# Replacements in a minibinder against a Terriglobia phosphatase domain

The target was a phosphotyrosine protein phosphatase I domain-containing protein from Terriglobia, possibly represented here by a single domain. The binder was a helical minibinder of 90 residues.

Target sequence: MGGAGHSHGGDVPSRTDRRRPRPQTFPRQDQMTRVLFVCLGNCCRSQMAEAFARAHGQDVWEVESAGLMPATSIVPPVREVMEEKQIDLGNQFPKPLDWVKLESFDLIVNMSGYPLPEGIAAPNLVWVVDDPIGRSGKVYRRVRDEIEALVLGLLKELNG

Starting binder sequence: MLSRAELRERQREYDAAQRAWIASGFDEAADDRIDRMYDELAEAFIEVLKEDGGEKLEEIKRELLAIAISYSPGNPNFPFEVEDRYRREQ

Predicted complex (target, then binder):
Amino acid sequence: MGGAGHSHGGDVPSRTDRRRPRPQTFPRQDQMTRVLFVCLGNCCRSQMAEAFARAHGQDVWEVESAGLMPATSIVPPVREVMEEKQIDLGNQFPKPLDWVKLESFDLIVNMSGYPLPEGIAAPNLVWVVDDPIGRSGKVYRRVRDEIEALVLGLLKELNG
Amino acid sequence: MLSRAELRERQREYDAAQRAWIASGFDEAADDRIDRMYDELAEAFIEVLKEDGGEKLEEIKRELLAIAISYSPGNPNFPFEVEDRYRREQ
Repeated sequence: MGGAGHSHGGDVPSRTDRRRPRPQTFPRQDQMTRVLFVCLGNCCRSQMAEAFARAHGQDVWEVESAGLMPATSIVPPVREVMEEKQIDLGNQFPKPLDWVKLESFDLIVNMSGYPLPEGIAAPNLVWVVDDPIGRSGKVYRRVRDEIEALVLGLLKELNG
Repeated sequence: MLSRAELRERQREYDAAQRAWIASGFDEAADDRIDRMYDELAEAFIEVLKEDGGEKLEEIKRELLAIAISYSPGNPNFPFEVEDRYRREQ
């Protein structure tokens, strides 16, 4: 950038330097954010959040999800209600916190209703979101829509 | 008041209703019944806790959590929802 006008930027460092290729996984250093979504079982709420985040913001952030007490599999109503929004969960699966690189995240979004374990340095944000598991499909859809709104709101904050 | 055996039978009935709902392709006609059974099951556990003075709360939480983890479609948060409802009613 900076062609120069004062000219700086480009030949320059910038930072930035053209002679030093950037890793392909983050197009802009100052705006790439890694976010972890956490719920209790990582089988419903955080899976929805991960899927919405990938669908709406794939060029803005890198996202994963995990659970404080991970379930065996994503619960079937979650896949159903996400398909209604034309979102496929793909290869998402429940996993514990120690399967992700906690220190690599800039933000942890905790919707589990419980504190995160001690020793986590990343700032955390709490979302108060009902757990729809065990309830009817209308509850799953309400929670789905709430999580989508929260994800979109967070995406706006990170872009602004 | 319900015995622990009667409570487990209600749990099994609720679990079966959940599986039938999934097998039906998530039939919306079942929504009110599913939500009612969920709340009735929570109320049944709360009544057991009220009779016990809350002494079995941690044991019941542990049992419900083990079920939720091991025998889908359990809800890992259900034992804590039962605890929260019980505490609000005290």

The target's site comprised the loop from Asp131 to Ser136, the helix following it (Gly137 to Tyr140), a helical patch of Pro76, Pro77 and Glu80, and loop residues including Leu40, Met69 and Tyr114. All structures and outcomes were computed, and none was confirmed by experiment.

Each trial was compared with the current lead, initially the starting design. Replaced residues belong to the binder, and the residues they touch belong to the target.

## Trial 1

The replacements were glutamine 18 to histidine, glutamate 28 to glutamine, isoleucine 69 to serine and asparagine 77 to phenylalanine. Gln18 had hydrogen-bonded to the Gly134 backbone, Glu28 had grazed Arg141, and Ile69 had lacked a steady partner. Asn77 had touched Leu40 and hydrogen-bonded to Asp131.

The set was predicted to be neutral, and the lead stayed. The binder shifted, and Phe77 lay against Leu40, Gly41, Met69 and Ala71. This packing and a new salt bridge from binder Asp35 to Arg135 may have offset the hydrogen bonds lost at binder positions 18, 31 and 77.

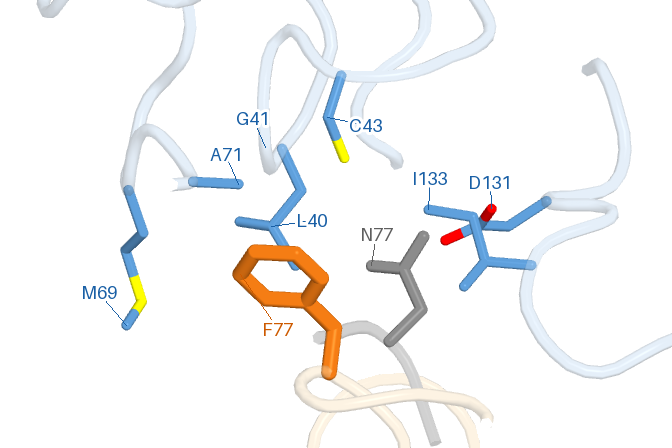
Asparagine 77 to phenylalanine near target Leu40, Met69 and Asp131, with the old side chain gray, the new one orange and target residues blue. Throughout, dashed lines are the polar contacts of just the one model drawn; the text counts only contacts that most of the models share.

## Trial 2

Aspartate 35 to tyrosine was paired with isoleucine 69 to tyrosine. Asp35 had hydrogen-bonded to both the backbone and side chain of Ser136, while Ile69 had no regular contact.

The pair was predicted to be strongly deleterious and was dropped. No reliable complex emerged. A bulky ring probably could not reproduce the close polar fit of a short carboxylate, though Tyr69 may have contributed.

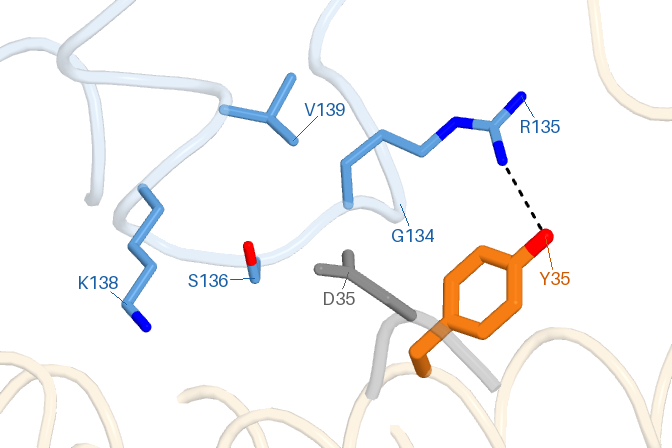
Aspartate 35 to tyrosine beside target Arg135, Ser136 and Lys138.

## Trial 3

This trial combined aspartate 31 to threonine with isoleucine 69 to leucine. Asp31 had rested on Ser136 and hydrogen-bonded to the Gly137 backbone; Ile69 had no lasting partner.

A large predicted loss left the lead unchanged, and the binder's placement became uncertain. Aspartate may suit the start of the target's helix, where backbone amides attract negative charge, but neither replacement was tested alone.

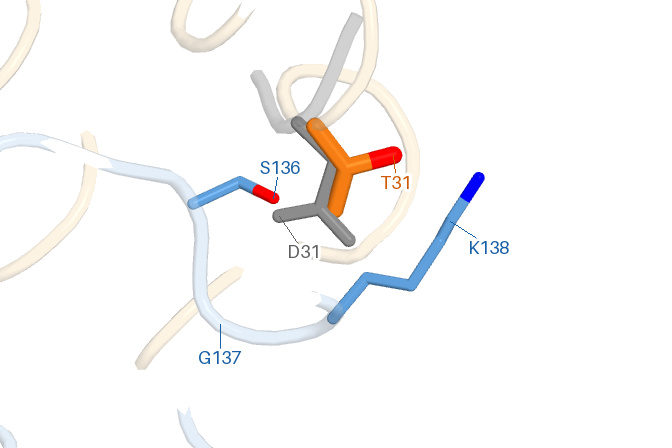
Aspartate 31 to threonine near target Ser136, Gly137 and Lys138.

## Trial 4

The changes were phenylalanine 26 to tryptophan, aspartate 32 to serine, leucine 65 to isoleucine and asparagine 77 to glutamine. Phe26 had covered target Pro76, Pro77 and Glu80, and Asp32 had formed a salt bridge with Lys138. Leu65 had touched Met69, and Asn77 had contacted Leu40 and Asp131.

Together they were predicted to weaken binding sharply and were discarded. Without a dependable structure the cause stayed open, although serine could not have kept the salt bridge.

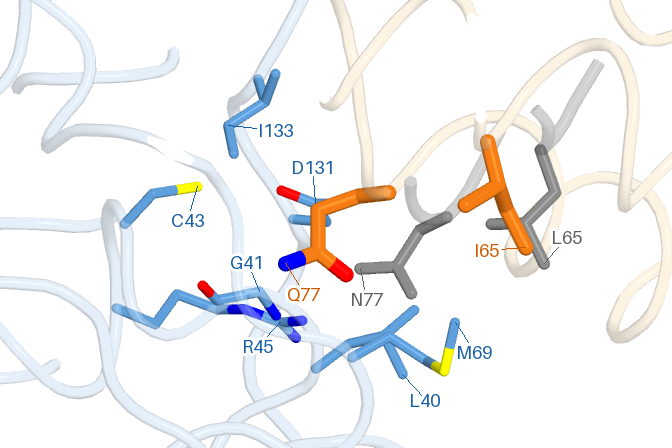
Asparagine 77 to glutamine and leucine 65 to isoleucine near target Leu40, Met69 and Asp131.

## Trial 5

Tryptophan 21 to phenylalanine came with phenylalanine 26 to alanine, glutamate 28 to lysine and aspartate 31 to glutamate. Trp21 had spanned target Pro77, Ser136, Gly137 and Tyr140, with Phe26 on the proline patch. Glu28 had brushed Arg141, and Asp31 had met Ser136 and Gly137.

The combination was predicted to be severely damaging and was not kept. The binder found no convincing position, plausibly because shrinking both aromatics removed much of its nonpolar contact surface.

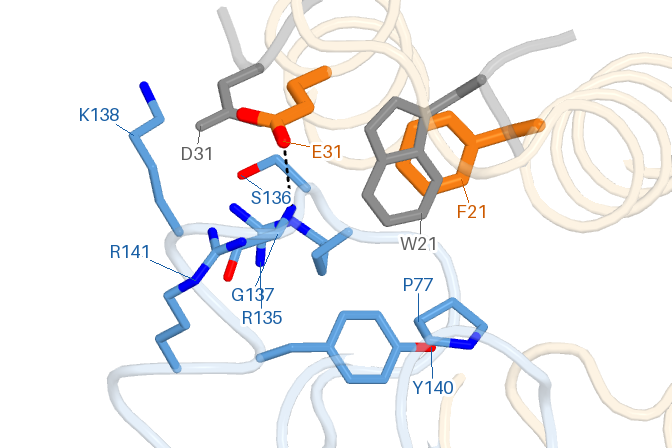
Tryptophan 21 to phenylalanine and aspartate 31 to glutamate near target Pro77, Ser136 and Tyr140.

## Trial 6

Tyrosine 38 to glutamate accompanied isoleucine 69 to arginine. Tyr38 had lain against Gly134 and Arg135, while Ile69 had no stable contact.

Binding was predicted to diminish greatly, so the lead stood. No trustworthy arrangement was found. Glutamate might have paired with Arg135, but this loop may favor a broad ring over an opposite charge. Arg69 remained another possible cause.

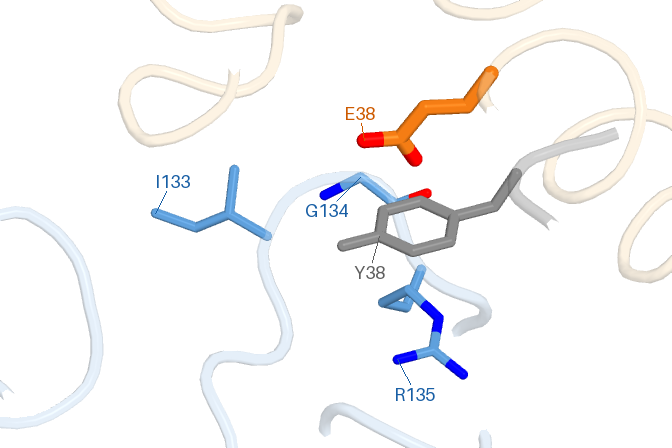
Tyrosine 38 to glutamate beside target Ile133, Gly134 and Arg135.

## Trial 7

The replacements were isoleucine 22 to glutamate, tyrosine 71 to glutamate, proline 76 to isoleucine and glutamate 81 to asparagine. Ile22 had skimmed the target's prolines, and Tyr71 had lacked a steady contact. Binder Pro76 had touched Leu40, and Glu81 had formed a salt bridge with Arg135.

The set was predicted to be beneficial and became the current lead. Ile76 met Ala71, Asn81 hydrogen-bonded to Asp131, and neither new glutamate engaged the target. Binder Asn75 lost its hydrogen bond to Ile133. A neutral amide may suit the acidic Asp131 better than glutamate did, though its share of the gain was not isolated.

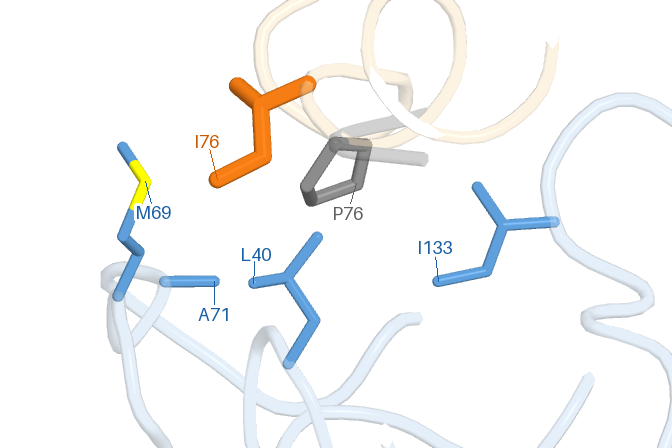
Proline 76 to isoleucine near target Leu40, Met69 and Ala71.

## Trial 8

Phenylalanine 26 to valine was tried with tyrosine 38 to isoleucine. The original rings had covered the target's proline patch and its Gly134 and Arg135, respectively.

The result was a large predicted loss, and both were rejected. Val26 made no steady contact, and Ile38 kept only Arg135. Binder Trp21 also lost Pro77 and Gly137, and Tyr14 lost its packing on Gly134. Smaller, branched side chains apparently could not cover these surfaces, and new contacts with Arg135 and Tyr114 did not compensate.

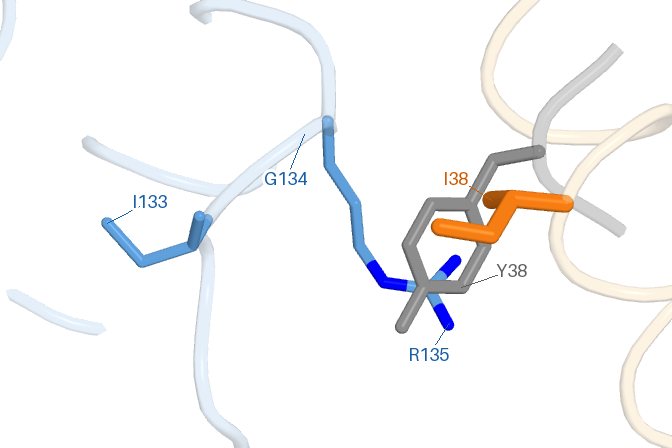
Tyrosine 38 to isoleucine beside target Gly134 and Arg135.

## Trial 9

Tyrosine 38 to histidine joined asparagine 75 to valine, asparagine 77 to valine and asparagine 81 to valine. Tyr38 had contacted Gly134 and Arg135, and Asn75 had grazed Ile133 and Gly134. Asn77 and Asn81 had both hydrogen-bonded to Asp131.

These were predicted to weaken binding and were set aside. His38 retained the ring's contacts, while Val77 settled on Ile133 and the other valines made only glancing contact. Leaving Asp131 without its amide partners was a likely cost.

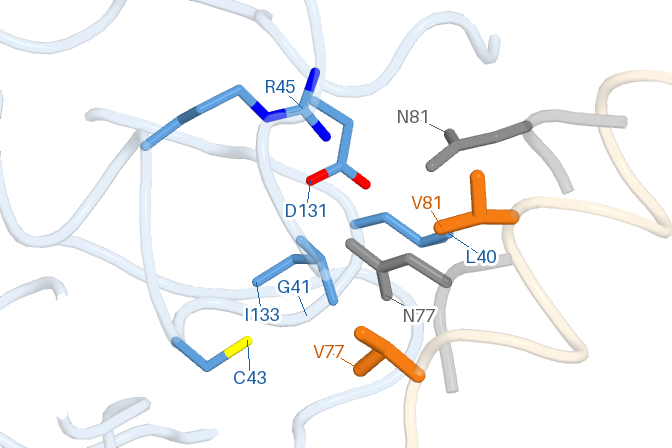
Asparagine 77 to valine and asparagine 81 to valine near target Asp131 and Ile133.

## Trial 10

Aspartate 32 to histidine was combined with aspartate 35 to threonine. Asp32 had paired with Lys138, and Asp35 had hydrogen-bonded to Ser136.

The pair was predicted to be highly deleterious, and the lead held. The complex could not be modelled with confidence. Removing both carboxylates probably left this basic, hydrogen-bonding stretch of the target poorly matched.

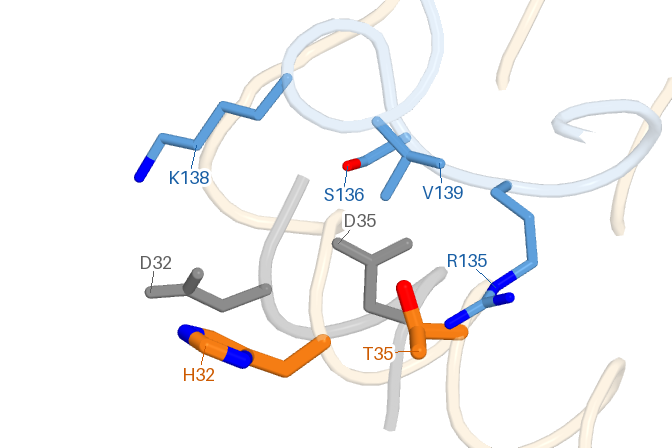
Aspartate 35 to threonine and aspartate 32 to histidine near target Ser136 and Lys138.

## Trial 11

The replacements were glutamine 18 to leucine and alanine 42 to glutamate. Gln18 had touched Gly134 and hydrogen-bonded to its backbone; Ala42 had no consistent partner.

They were predicted to boost binding, and both were carried forward. Leu18 stayed against Gly134 without the hydrogen bond, and Glu42 just reached Arg135. Nonpolar cover for the glycine or extra negative charge near the arginine may have helped, but the contacts did not settle which.

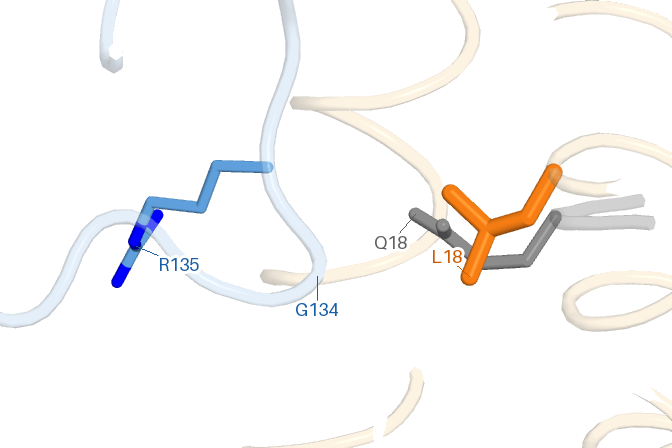
Glutamine 18 to leucine beside target Gly134 and Arg135.

## Trial 12

Aspartate 35 to methionine came with glutamate 42 to tryptophan. Asp35 had hydrogen-bonded to Ser136, and Glu42 had lightly touched Arg135.

A steep predicted loss ruled the pair out. No credible binding geometry remained. Methionine was unlikely to sustain the Ser136 hydrogen bonds, and both replacements removed negative charge near Arg135.

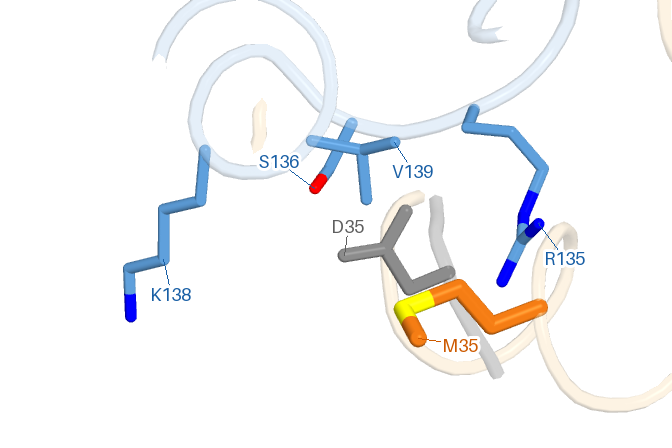
Aspartate 35 to methionine near target Arg135, Ser136 and Lys138.

## Trial 13

This trial made the changes aspartate 35 to glutamate, tyrosine 38 to glutamine, glycine 74 to alanine and isoleucine 76 to tyrosine. Asp35 and Tyr38 had held the stretch from Gly134 to Ser136. Gly74 had brushed target Val75 and Ile133, and Ile76 had touched Ala71.

The set was predicted to be very damaging and was abandoned. The binder's position was unresolved. Glutamate preserved the charge at position 35, so length may matter there too, although losing the Tyr38 ring could also explain the result.

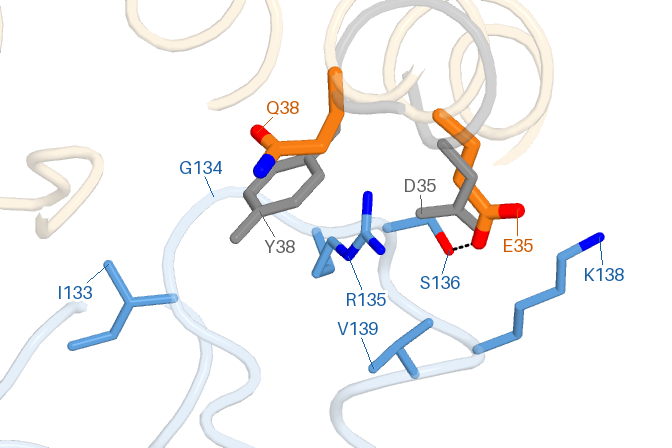
Aspartate 35 to glutamate and tyrosine 38 to glutamine near target Gly134, Arg135 and Ser136.

## Trial 14

The replacements were tyrosine 14 to phenylalanine, arginine 33 to glutamate, glutamate 51 to alanine and glycine 74 to leucine. Tyr14 had hydrogen-bonded to the Gly134 backbone, and Gly74 had skimmed target Val75 and Ile133. Arg33 and Glu51 had no steady partners.

The combination was predicted to strengthen binding and became the current lead. Phe14 only grazed Gly134, and positions 33 and 51 remained unengaged. Leu74 lay against target Pro77 and formed a backbone-to-backbone hydrogen bond with Gly134. That anchoring of the binder's loop was a plausible, though untested, source of the gain.

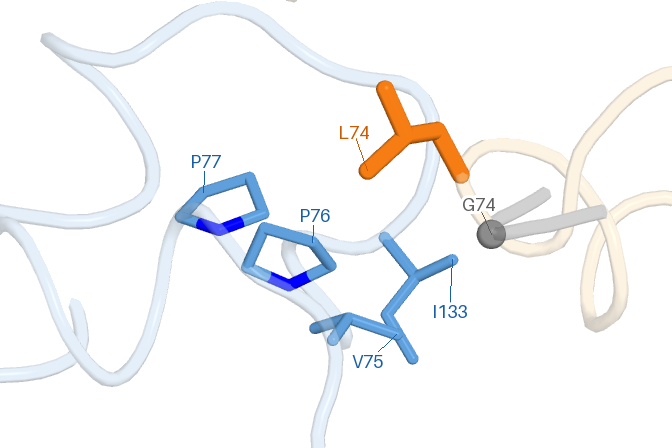
Glycine 74 to leucine near target Val75, Pro77 and Ile133.

## Trial 15

Aspartate 31 to asparagine was combined with leucine 74 to phenylalanine, asparagine 75 to leucine and arginine 87 to leucine. Asp31 had touched Ser136, and Leu74 had engaged Pro77 and Gly134. Asn75 had brushed Ile133 and Gly134, while Arg87 had no regular contact.

The changes were predicted to diminish binding and were not adopted. Phe74 kept the backbone hydrogen bond and also reached target Pro76, while the other contacts scarcely changed. They offered no clear explanation for the loss.

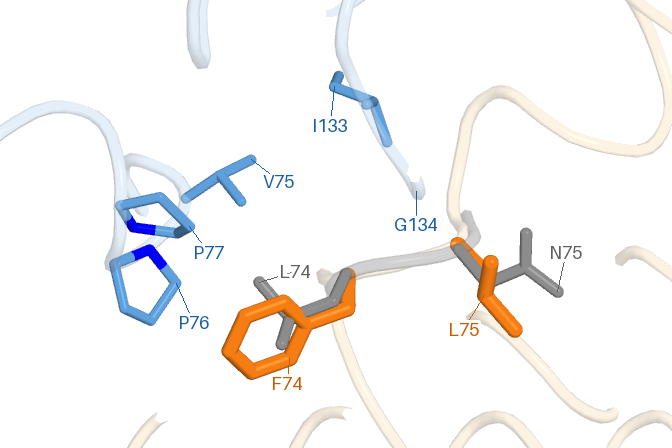
Leucine 74 to phenylalanine and asparagine 75 to leucine near target Pro76, Pro77 and Gly134.

## What the target wants from a binder

The best design came from trial 14 and also carried the replacements of trials 7 and 11. Its interface was modelled with confidence, and it was predicted to bind far better than the start.

Final binder sequence: MLSRAELRERQREFDAALRAWEASGFDEAADDEIDRMYDELEEAFIEVLKADGGEKLEEIKRELLAIAISESPLNINFPFNVEDRYRREQ

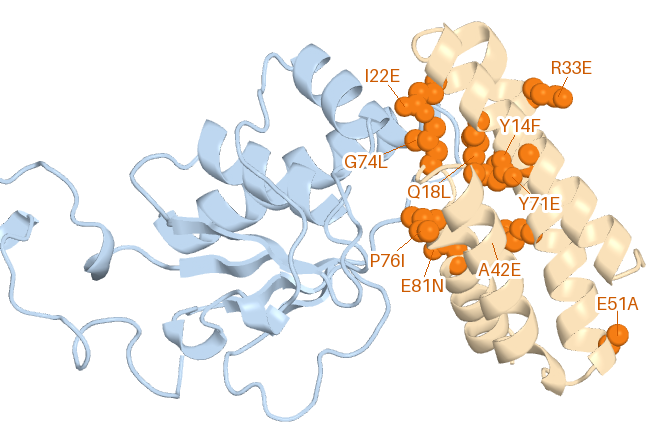
The final complex, with the target pale blue, the binder pale orange and side chains that differ from the start as orange spheres.

The predictions favored nonpolar cover for the target's prolines and the Gly134 loop. Binder Trp21, Phe26 and Leu74 met the proline patch, while Leu18 and the Tyr38 ring covered Gly134. Nearby, binder Ile34 lay on Arg135 and Ser136, and Phe80 on Leu40 and Met69.

They also favored acidic side chains along the target's basic edge, with binder Asp31 and Asp35 at Ser136, Asp32 at Lys138 and Asp39 at Arg135. Target Asp131 was matched by the neutral amides of Asn77 and Asn81, and Tyr114 by a hydrogen bond from Glu83.

Because replacements always came in groups, the cautions rest on recurring patterns. The predictions argued against shrinking the binder's aromatics at 21, 26 and 38, replacing the aspartates at 31, 32 and especially 35, or removing both amide partners of target Asp131.